Engineer: The target is 2'-5' RNA ligase from an uncultured Gammaproteobacteria bacterium.

Target sequence: MNNTPKSFYVLYPKDKKIKDTLNAIKILSDNSQRTAAHITVRGPYSKKLTKSIVDAYSKDIANTSLHFSEVANFFDCGQNTVFFKCDDNEKLRKIWKKKGYKDFKPHITLYNGTDEVFAKKLFERLQQNFKSFDFKVDRLSFLESKSSDDMDFYRPKIETRLG

Starting nanobody, numbered sequentially: QVKLEESGGGLVQAGGSLRLSCAASGSLSDFFNVGWFRQAPGKEREFVADILGINGRTYYADSVKGRFTIYRDNYKNTVYLQMNSLKPEDTAVYYCNALDLLYLGFYWGQGTQVTVSS

Structure prediction before any mutation:
């Protein structure tokens, strides 16, 4: 049994319109969704970054505009995952270390579930209607889980206020 | 720019029914979703019902589940909210809402008043 807390470091968009839109896509795609739309920058790992390192990273990344010009999927890997792929960014590259990834692949997951037909339709719809957008970073946010697979994230509901 | 226009509100006695309409100036098929929210005086706006463009899947707030039905008519370019077994607590201004993926934003109607008398 693993009781060691896991640490995540994530970015949320500063722009309310972008934030609300991305969250709506996530919740409406899967109403069991447990997290707000985000870019995972680091984690999950057992070891926390020190406060001075977190403050330095947050200062360096704050107000950076991250550009998203592509919707992508992991269908060829047998996963029903649809996400916005983040374009390369030098500031983000310096701090990005998501567990399980060998290469720099920042992204915003929109759907990762069991409904293959829905995932394919979502990808097609987004690809057809997608307009590139900028994600202006607010700050580096720290999240913590008390078990290996259990996270105490904000859980948006279908009833999330919009507007 | 797309405009959403609600209609069908009014005064009804408890236990009665109303059908709200949300008509769009553009194609409803271009939205990710179309839905209904409501706001009673002095309260926060709350979600009521939603229908997805992709597959027609519907979602309902617990407070209206089993009483309200949302459905889409693509030929009339309109989303409907059939409200049955209405209660005084359903009294609110009802807003149509749609998410536009092209501009990554929401469109809102001006609202239609529903008043349920006891």
């Amino acid at each position: 049994m693993n009781n060691t807390p896991k640490s995540f470091y994530v970015l949320y968009p500063k722009d309310k319109k972008i934030k609300d839109t991305l969250n709506a896509i996530k919740i409406l795609s899967d109403n069991s969704q447990r997290t707000a739309a985000h870019i995972t920058v680091r984690g999950p790992y057992s070891k926390k970054l020190t406060k001075s390192i977190v403050d330095a990273y947050s200062k360096d990344i704050a107000n950076t505009s991250l550009h998203f010009s592509e919707v992508a999927n992991f269908f060829d890997c047998g996963q029903n995952t649809v996400f916005f792929k983040c374009d390369d960014n030098e500031k983000l590259r310096k701090i990005w270390k998501k567990k399980g990834y060998k290469d720099f692949k920042p992204h915003i997951t929109l759907y990762n579930g069991t409904d293959e037909v829905f995932a394919k339709k979502l990808f097609e719809r987004l690809q057809q209607n997608f307009k590139s957008f900028d994600f202006k970073v607010d700050r580096l946010s720290f999240l913590e889980s008390k078990s290996s697979d259990d996270m105490d994230f904000y859980r948006p509901k279908i009833e999330t206020r919009l507007g | 720019q797309v405009k959403l226009e609600e209609s069908g509100g009014g005064l009804v006695q408890a236990g009665g029914s109303l059908r709200l309409s949300c008509a769009a100036s553009g194609s409803l098929s271009d939205f990710f979703n179309v839905g209904w929210f409501r706001q009673a005086p002095g309260k926060e706006r709350e979600f009521v019902a939603d229908i997805l463009g992709i597959n027609g899947r519907t979602y309902y707030a617990d407070s209206v589940k089993g009483r309200f039905t949302i459905y889409r008519d693509n030929y009339k370019n309109t989303v409907y909210l059939q409200m049955n077994s209405l209660k005084p607590e359903d009294t609110a201004v009802y807003y149509c809402n749609a998410l536009d993926l092209l501009y990554l934003g929401f469109y809102w109607g001006q609202g239609t008043q529903v008043t349920v008398s006891s």

Analyst: All structures and binding changes here are computed predictions, with no measurement to confirm them.

Engineer: The first trial is F32P in CDR1, where phenylalanine packs against target I25, L28 and L122. Would it tighten or loosen the grip?

Analyst: Loosen it greatly, by prediction, leaving no reliable pose. Proline probably cannot fill that hydrophobic patch, and it restricts the backbone. The starting design remains the reference.

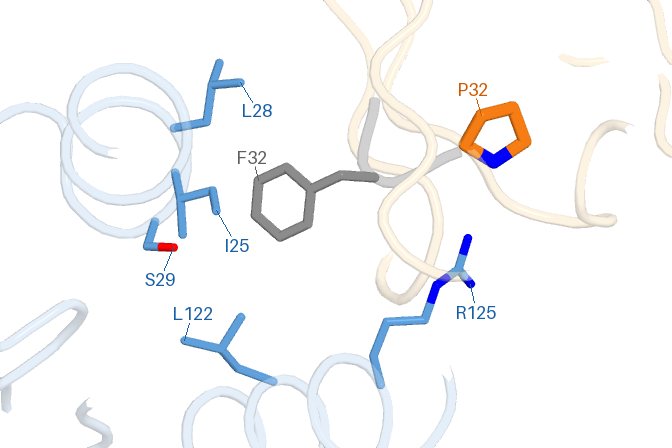
F32P overlaid on the earlier pose near target I25, L28 and L122, with old side chains gray, new ones orange and target residues blue. Here and below, any dashes link polar atoms that lie close in one sampled model; the text follows the consensus of the predictions, so the two can differ.

Engineer: In CDR2, I54 contacts target F118, K121, L122 and R125, while R57 forms a salt bridge with target D115. Would I54N with R57G outcompete the reference?

Analyst: No, it is predicted to lose badly, with no dependable placement. Losing either the hydrophobic packing or the charge pair could be responsible.

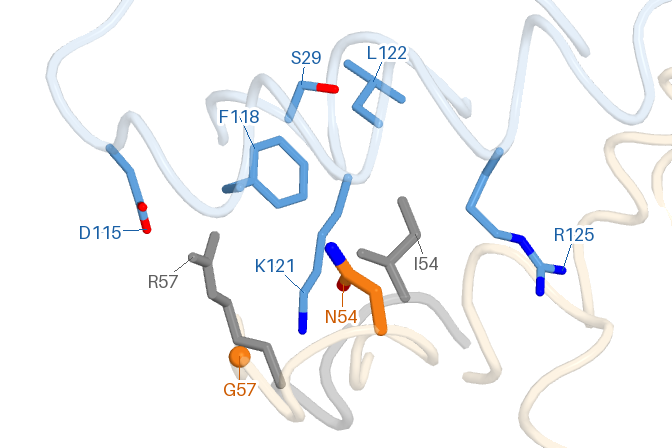
I54N and R57G near target D115, F118 and L122.

Engineer: In CDR1, F31's backbone hydrogen-bonds to target R125, and N33 rests on target L28. Are F31Y and N33G worth keeping?

Analyst: No, predicted binding declines, and the pose is uncertain. Tyrosine could keep a backbone bond, so the cause is unclear, though glycine might make the loop floppier.

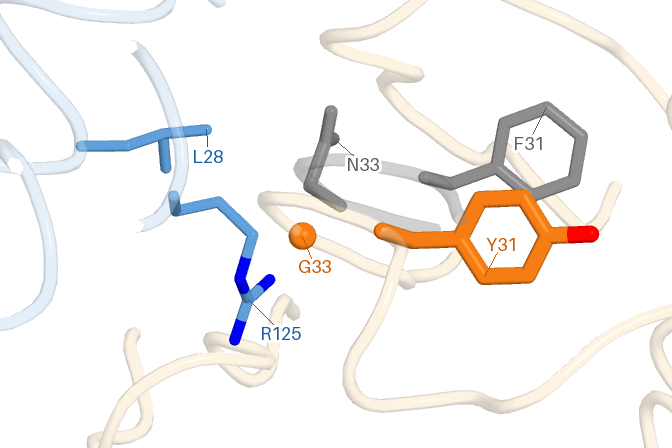
F31Y and N33G near target L28 and R125.

Engineer: What do D30S and N33S do to the grip? D30 only grazes target R125, and N33 lies against target L28.

Analyst: They tighten it in the model, making this the reference. S30 brushes target N129, S33 hydrogen-bonds to target R161, and binder L99 gains packing on target A24 and I25. Small polar residues may allow closer seating, but neither edit is isolated.

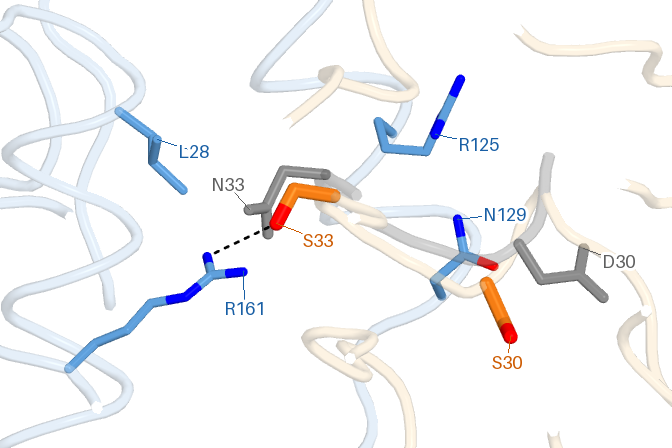
D30S and N33S near target N129 and R161.

Engineer: Would I54R beat that reference? The isoleucine sits against target F118, K121, L122 and R125.

Analyst: No, it is expected to fall far behind, without a credible pose. The site probably needs isoleucine's hydrophobic shape, and arginine also brings positive charge toward two positive target residues.

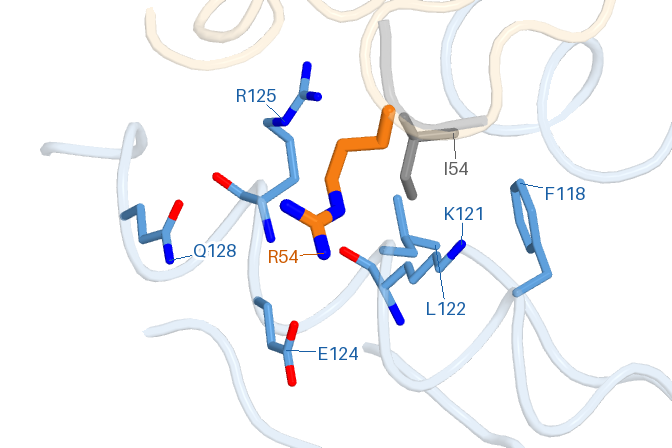
I54R overlaid on the earlier pose near target F118, K121 and R125.

Engineer: In CDR3, L102 leans on target K131. Is L102S worth adopting?

Analyst: Yes, predicted binding improves, and it becomes the reference. Serine hydrogen-bonds to the backbone of target N129. Binder L101 trades target N129 for I25, while binder F106 and W108 gain contacts with target L162 and G163, respectively. A short hydroxyl side chain seems to suit this polar edge.

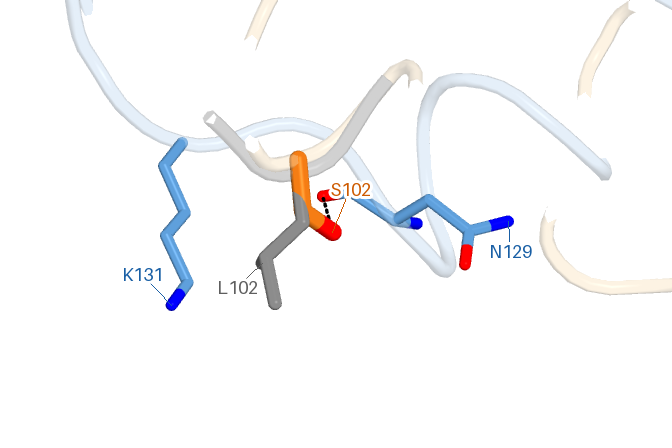
L102S beside target N129 and K131.

Engineer: L99 in CDR3 packs against T21, A24 and I25 on a target helix. Does L99W tighten or loosen the hold?

Analyst: The prediction is a much looser hold, with no trustworthy pose. Tryptophan is probably too bulky for the space against that helix.

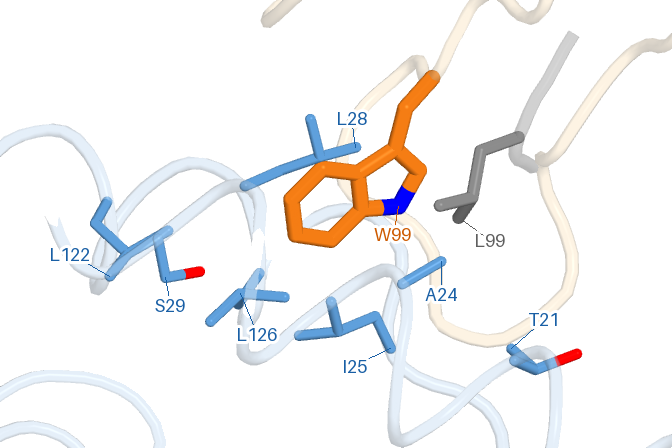
L99W near target T21, A24 and I25.

Engineer: Next door, A98 just reaches target R161. Would A98L outcompete the reference?

Analyst: No, it is predicted to lose. Leucine finds no stable target contact, binder L99 loses target A24 and I25, and framework W108 loses target L162. The added bulk may displace CDR3.

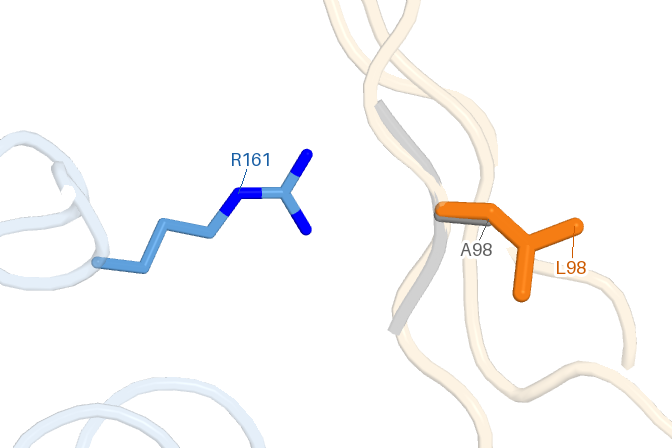
A98L near target R161.

Engineer: Are F32D and L101Y worth keeping? F32 covers target I25, L28 and L122, and L101 in CDR3 touches target I25, R125 and L126.

Analyst: No, computed binding drops steeply, and the pose is unresolved. Aspartate may be costly to bury on a hydrophobic patch, or tyrosine may crowd it.

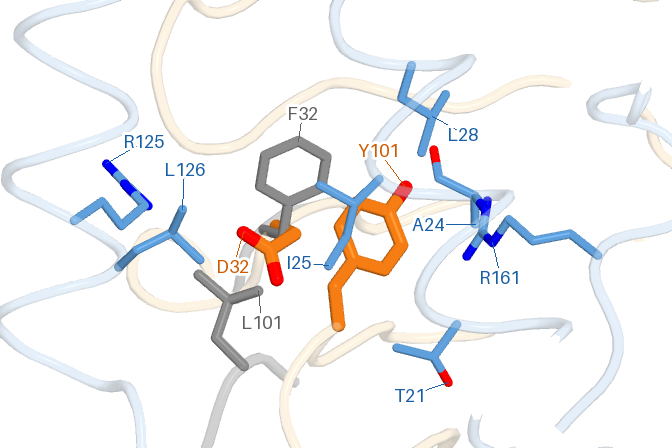
F32D and L101Y overlaid on the earlier pose near target I25, L28 and L126.

Engineer: L99 meets target T21, A24 and I25, while F106 in CDR3 spans target D20, T21, A24 and R161 through G163. How do L99S and F106H affect the grip?

Analyst: They are predicted to loosen it sharply, and no convincing pose emerges. Both make a hydrophobic contact more polar, so either could be the cause.

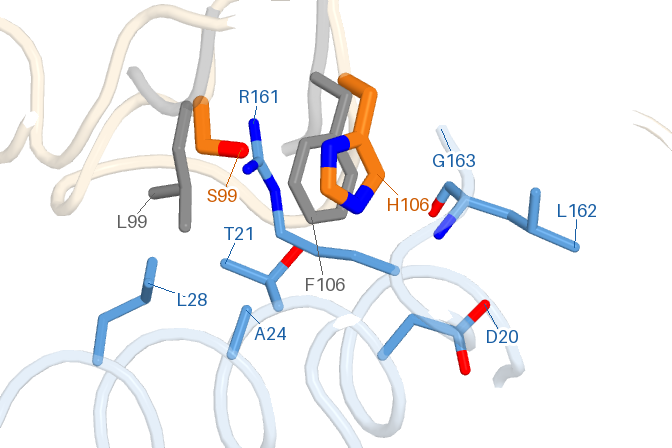
L99S and F106H overlaid on the earlier pose near target T21, A24 and L162.

Engineer: Would L99F with L104S outdo the reference? L99 has those same helix contacts. L104 packs on target T21 and F133, and its backbone hydrogen-bonds to that threonine.

Analyst: No, it trails far behind in the prediction. F99 retains the leucine's partners, but S104 has no lasting contact. Binder L101 picks up target N129, while S102's hydrogen bond and the contacts with target G163 disappear. Either edit may shift CDR3.

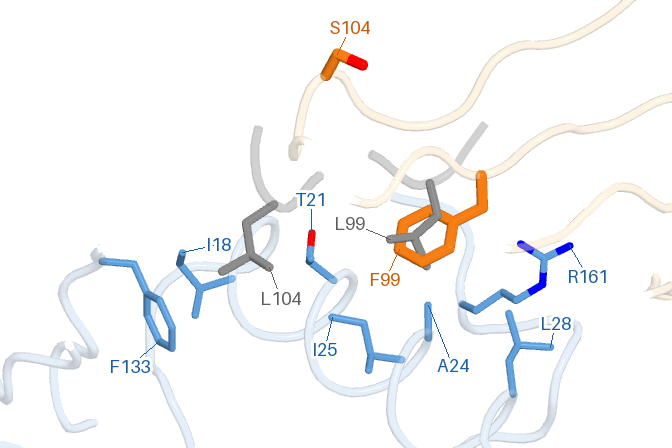
L99F and L104S near target T21, I25 and F133.

Engineer: Is I54K worth adopting, in place of the isoleucine against target F118, K121, L122 and R125?

Analyst: No, predicted binding falls a long way, with no firm pose. As with arginine, a long cationic chain probably substitutes poorly for compact hydrophobic packing.

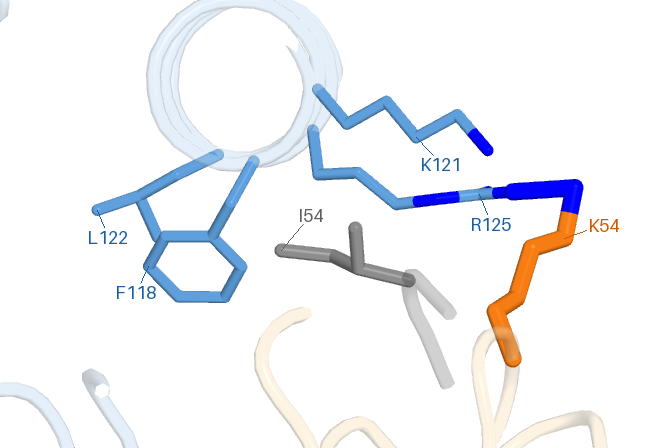
I54K near target F118, K121, L122 and R125.

Engineer: F32W and I54V alter two residues that share target L122, with F32 also on target I25 and L28, and I54 on target F118, K121 and R125. Tighter or looser?

Analyst: Much looser, as modelled, and the placement is unreliable. Both stay hydrophobic, so shape probably matters too: tryptophan may overfill its site, or valine may leave a gap.

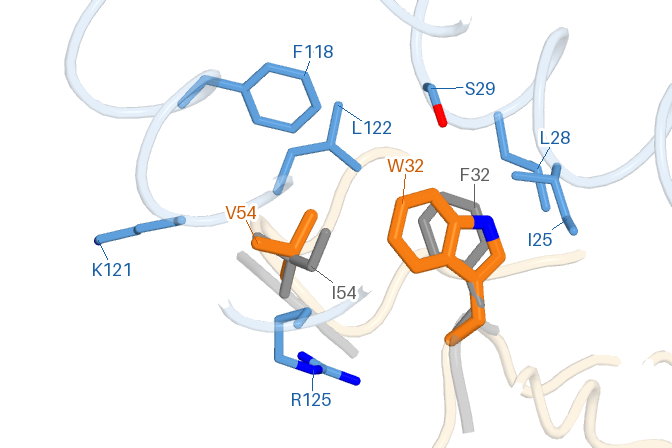
F32W and I54V near target I25, F118 and L122.

Engineer: S30 skims target N129, and S102 hydrogen-bonds to that residue's backbone. Would S30Y with S102N outcompete the reference?

Analyst: No, it is expected to lose heavily. Y30 grazes target R125, and N102 touches target N129 without the bond. Binder Y103 gains target K131, but binder F37, D50 and N97 all lose target R161, including a salt bridge and a hydrogen bond. The larger side chains may tilt the binder.

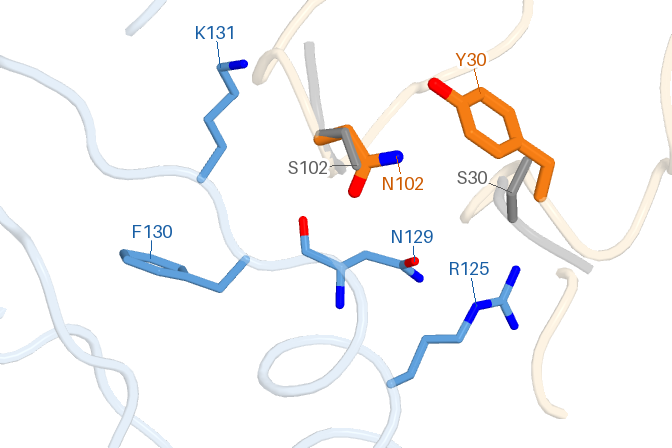
S30Y and S102N near target R125 and N129.

Engineer: G105 in CDR3 lightly touches target K17 and T21. Is G105Y worth keeping?

Analyst: No, computed binding declines markedly. Tyrosine makes only the same faint contacts. Binder Y103 gains target K131, but L99 loses target A24 and I25, and S102 loses its hydrogen bond. The loop may need glycine's backbone freedom.

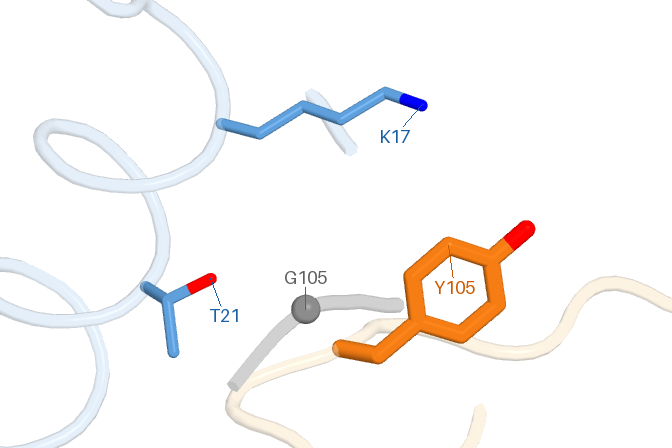
G105Y near target K17 and T21.

Engineer: G53 in CDR2 hydrogen-bonds through its backbone to target R125, and N97 in CDR3 hydrogen-bonds to target R161. Would G53L with N97Q tighten or loosen the grip?

Analyst: Tighten it, by prediction, so this becomes the reference. Both bonds go: L53 only brushes target R125, and Q97 grazes target L162. Binder F106 also loses target R161. However, the backbones of binder L28 and S29 gain hydrogen bonds to target R125 and N129, respectively, and binder S30 packs on target N129. Better seating of CDR1 may explain the gain, though neither edit can be credited alone.

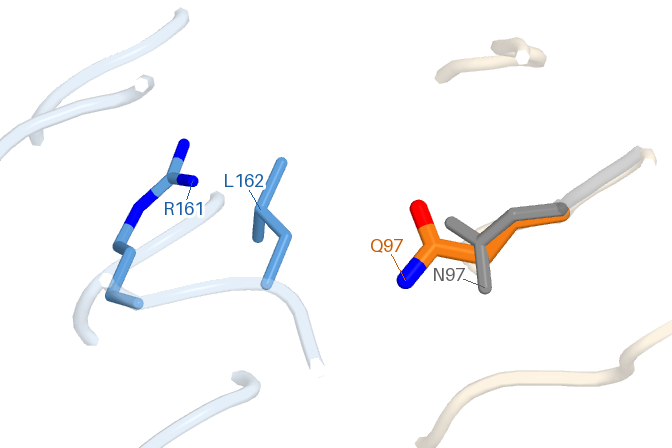
N97Q near target R161 and L162.

Engineer: Would L99F alone, replacing the leucine on target T21, A24 and I25, beat this reference?

Analyst: No, it is predicted to lose by a wide margin. Phenylalanine keeps those partners, but binder S29 and S30 lose their new contacts with target N129, and L101 loses target I25. The ring probably pushes neighbouring contacts apart.

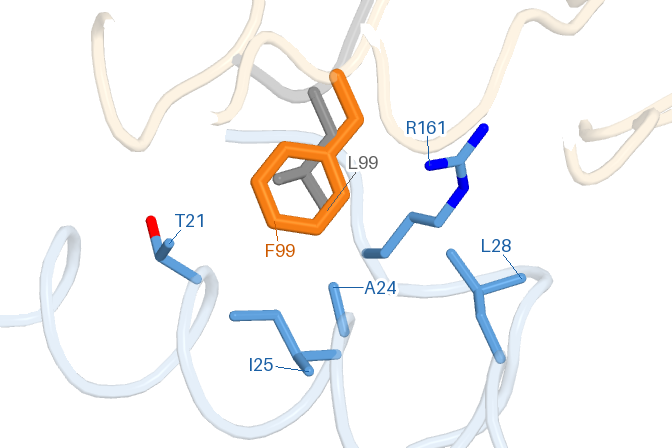
L99F near target T21, A24 and I25.

Engineer: F31's backbone bonds to target R125, and F32 packs on target I25, L28 and L122. Are F31S and F32T worth adopting?

Analyst: No, predicted binding drops sharply, with no dependable pose. Removing both rings probably costs hydrophobic packing and perhaps loop shape, though their effects cannot be separated.

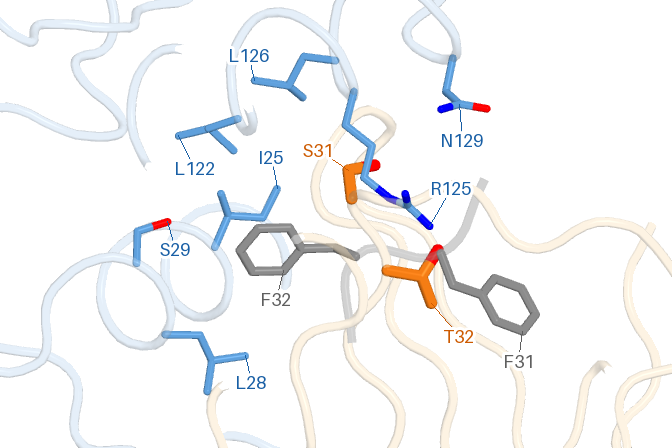
F31S and F32T overlaid on the earlier pose near target I25, L28 and R125.

Engineer: Which design comes out best overall?

Analyst: The one carrying D30S, N33S, G53L, N97Q and L102S. It is predicted to bind far better than the start, with a confidently modelled interface.

Final sequence: QVKLEESGGGLVQAGGSLRLSCAASGSLSSFFSVGWFRQAPGKEREFVADILLINGRTYYADSVKGRFTIYRDNYKNTVYLQMNSLKPEDTAVYYCQALDLSYLGFYWGQGTQVTVSS

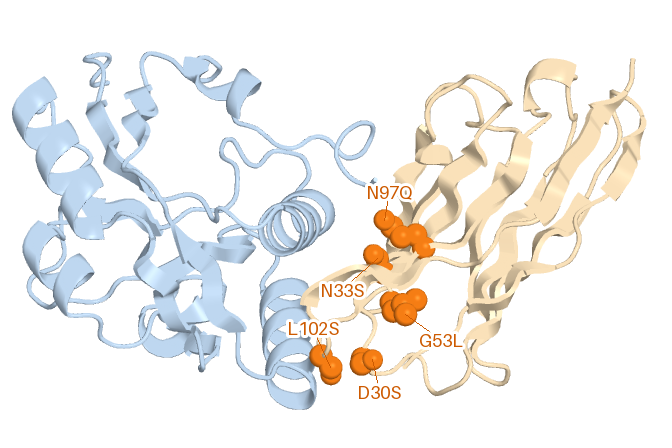
The final complex, with the target pale blue, the binder pale orange and side chains that differ from the start as orange spheres.

Engineer: What does this target want from a binder?

Analyst: The predictions favor closely fitted hydrophobic side chains on its helices: binder F32 on target I25, L28 and L122, I54 on target F118 and L122, and L99 on target T21, A24 and I25. Binder L101, L104 and F106 extend that surface, though they change only in paired edits. Framework F37 and F47 cover target L162, I158 and E159.

At the polar edge, the predictions favor CDR1 backbone hydrogen bonds to target R125 and N129, and serine at binder 102. Serines at 30 and 33 are supported as a pair, as are L53 and Q97. The changes to avoid are proline at binder 32, positive charge at 54, aromatic rings at 99, and extra bulk at 98 or 105.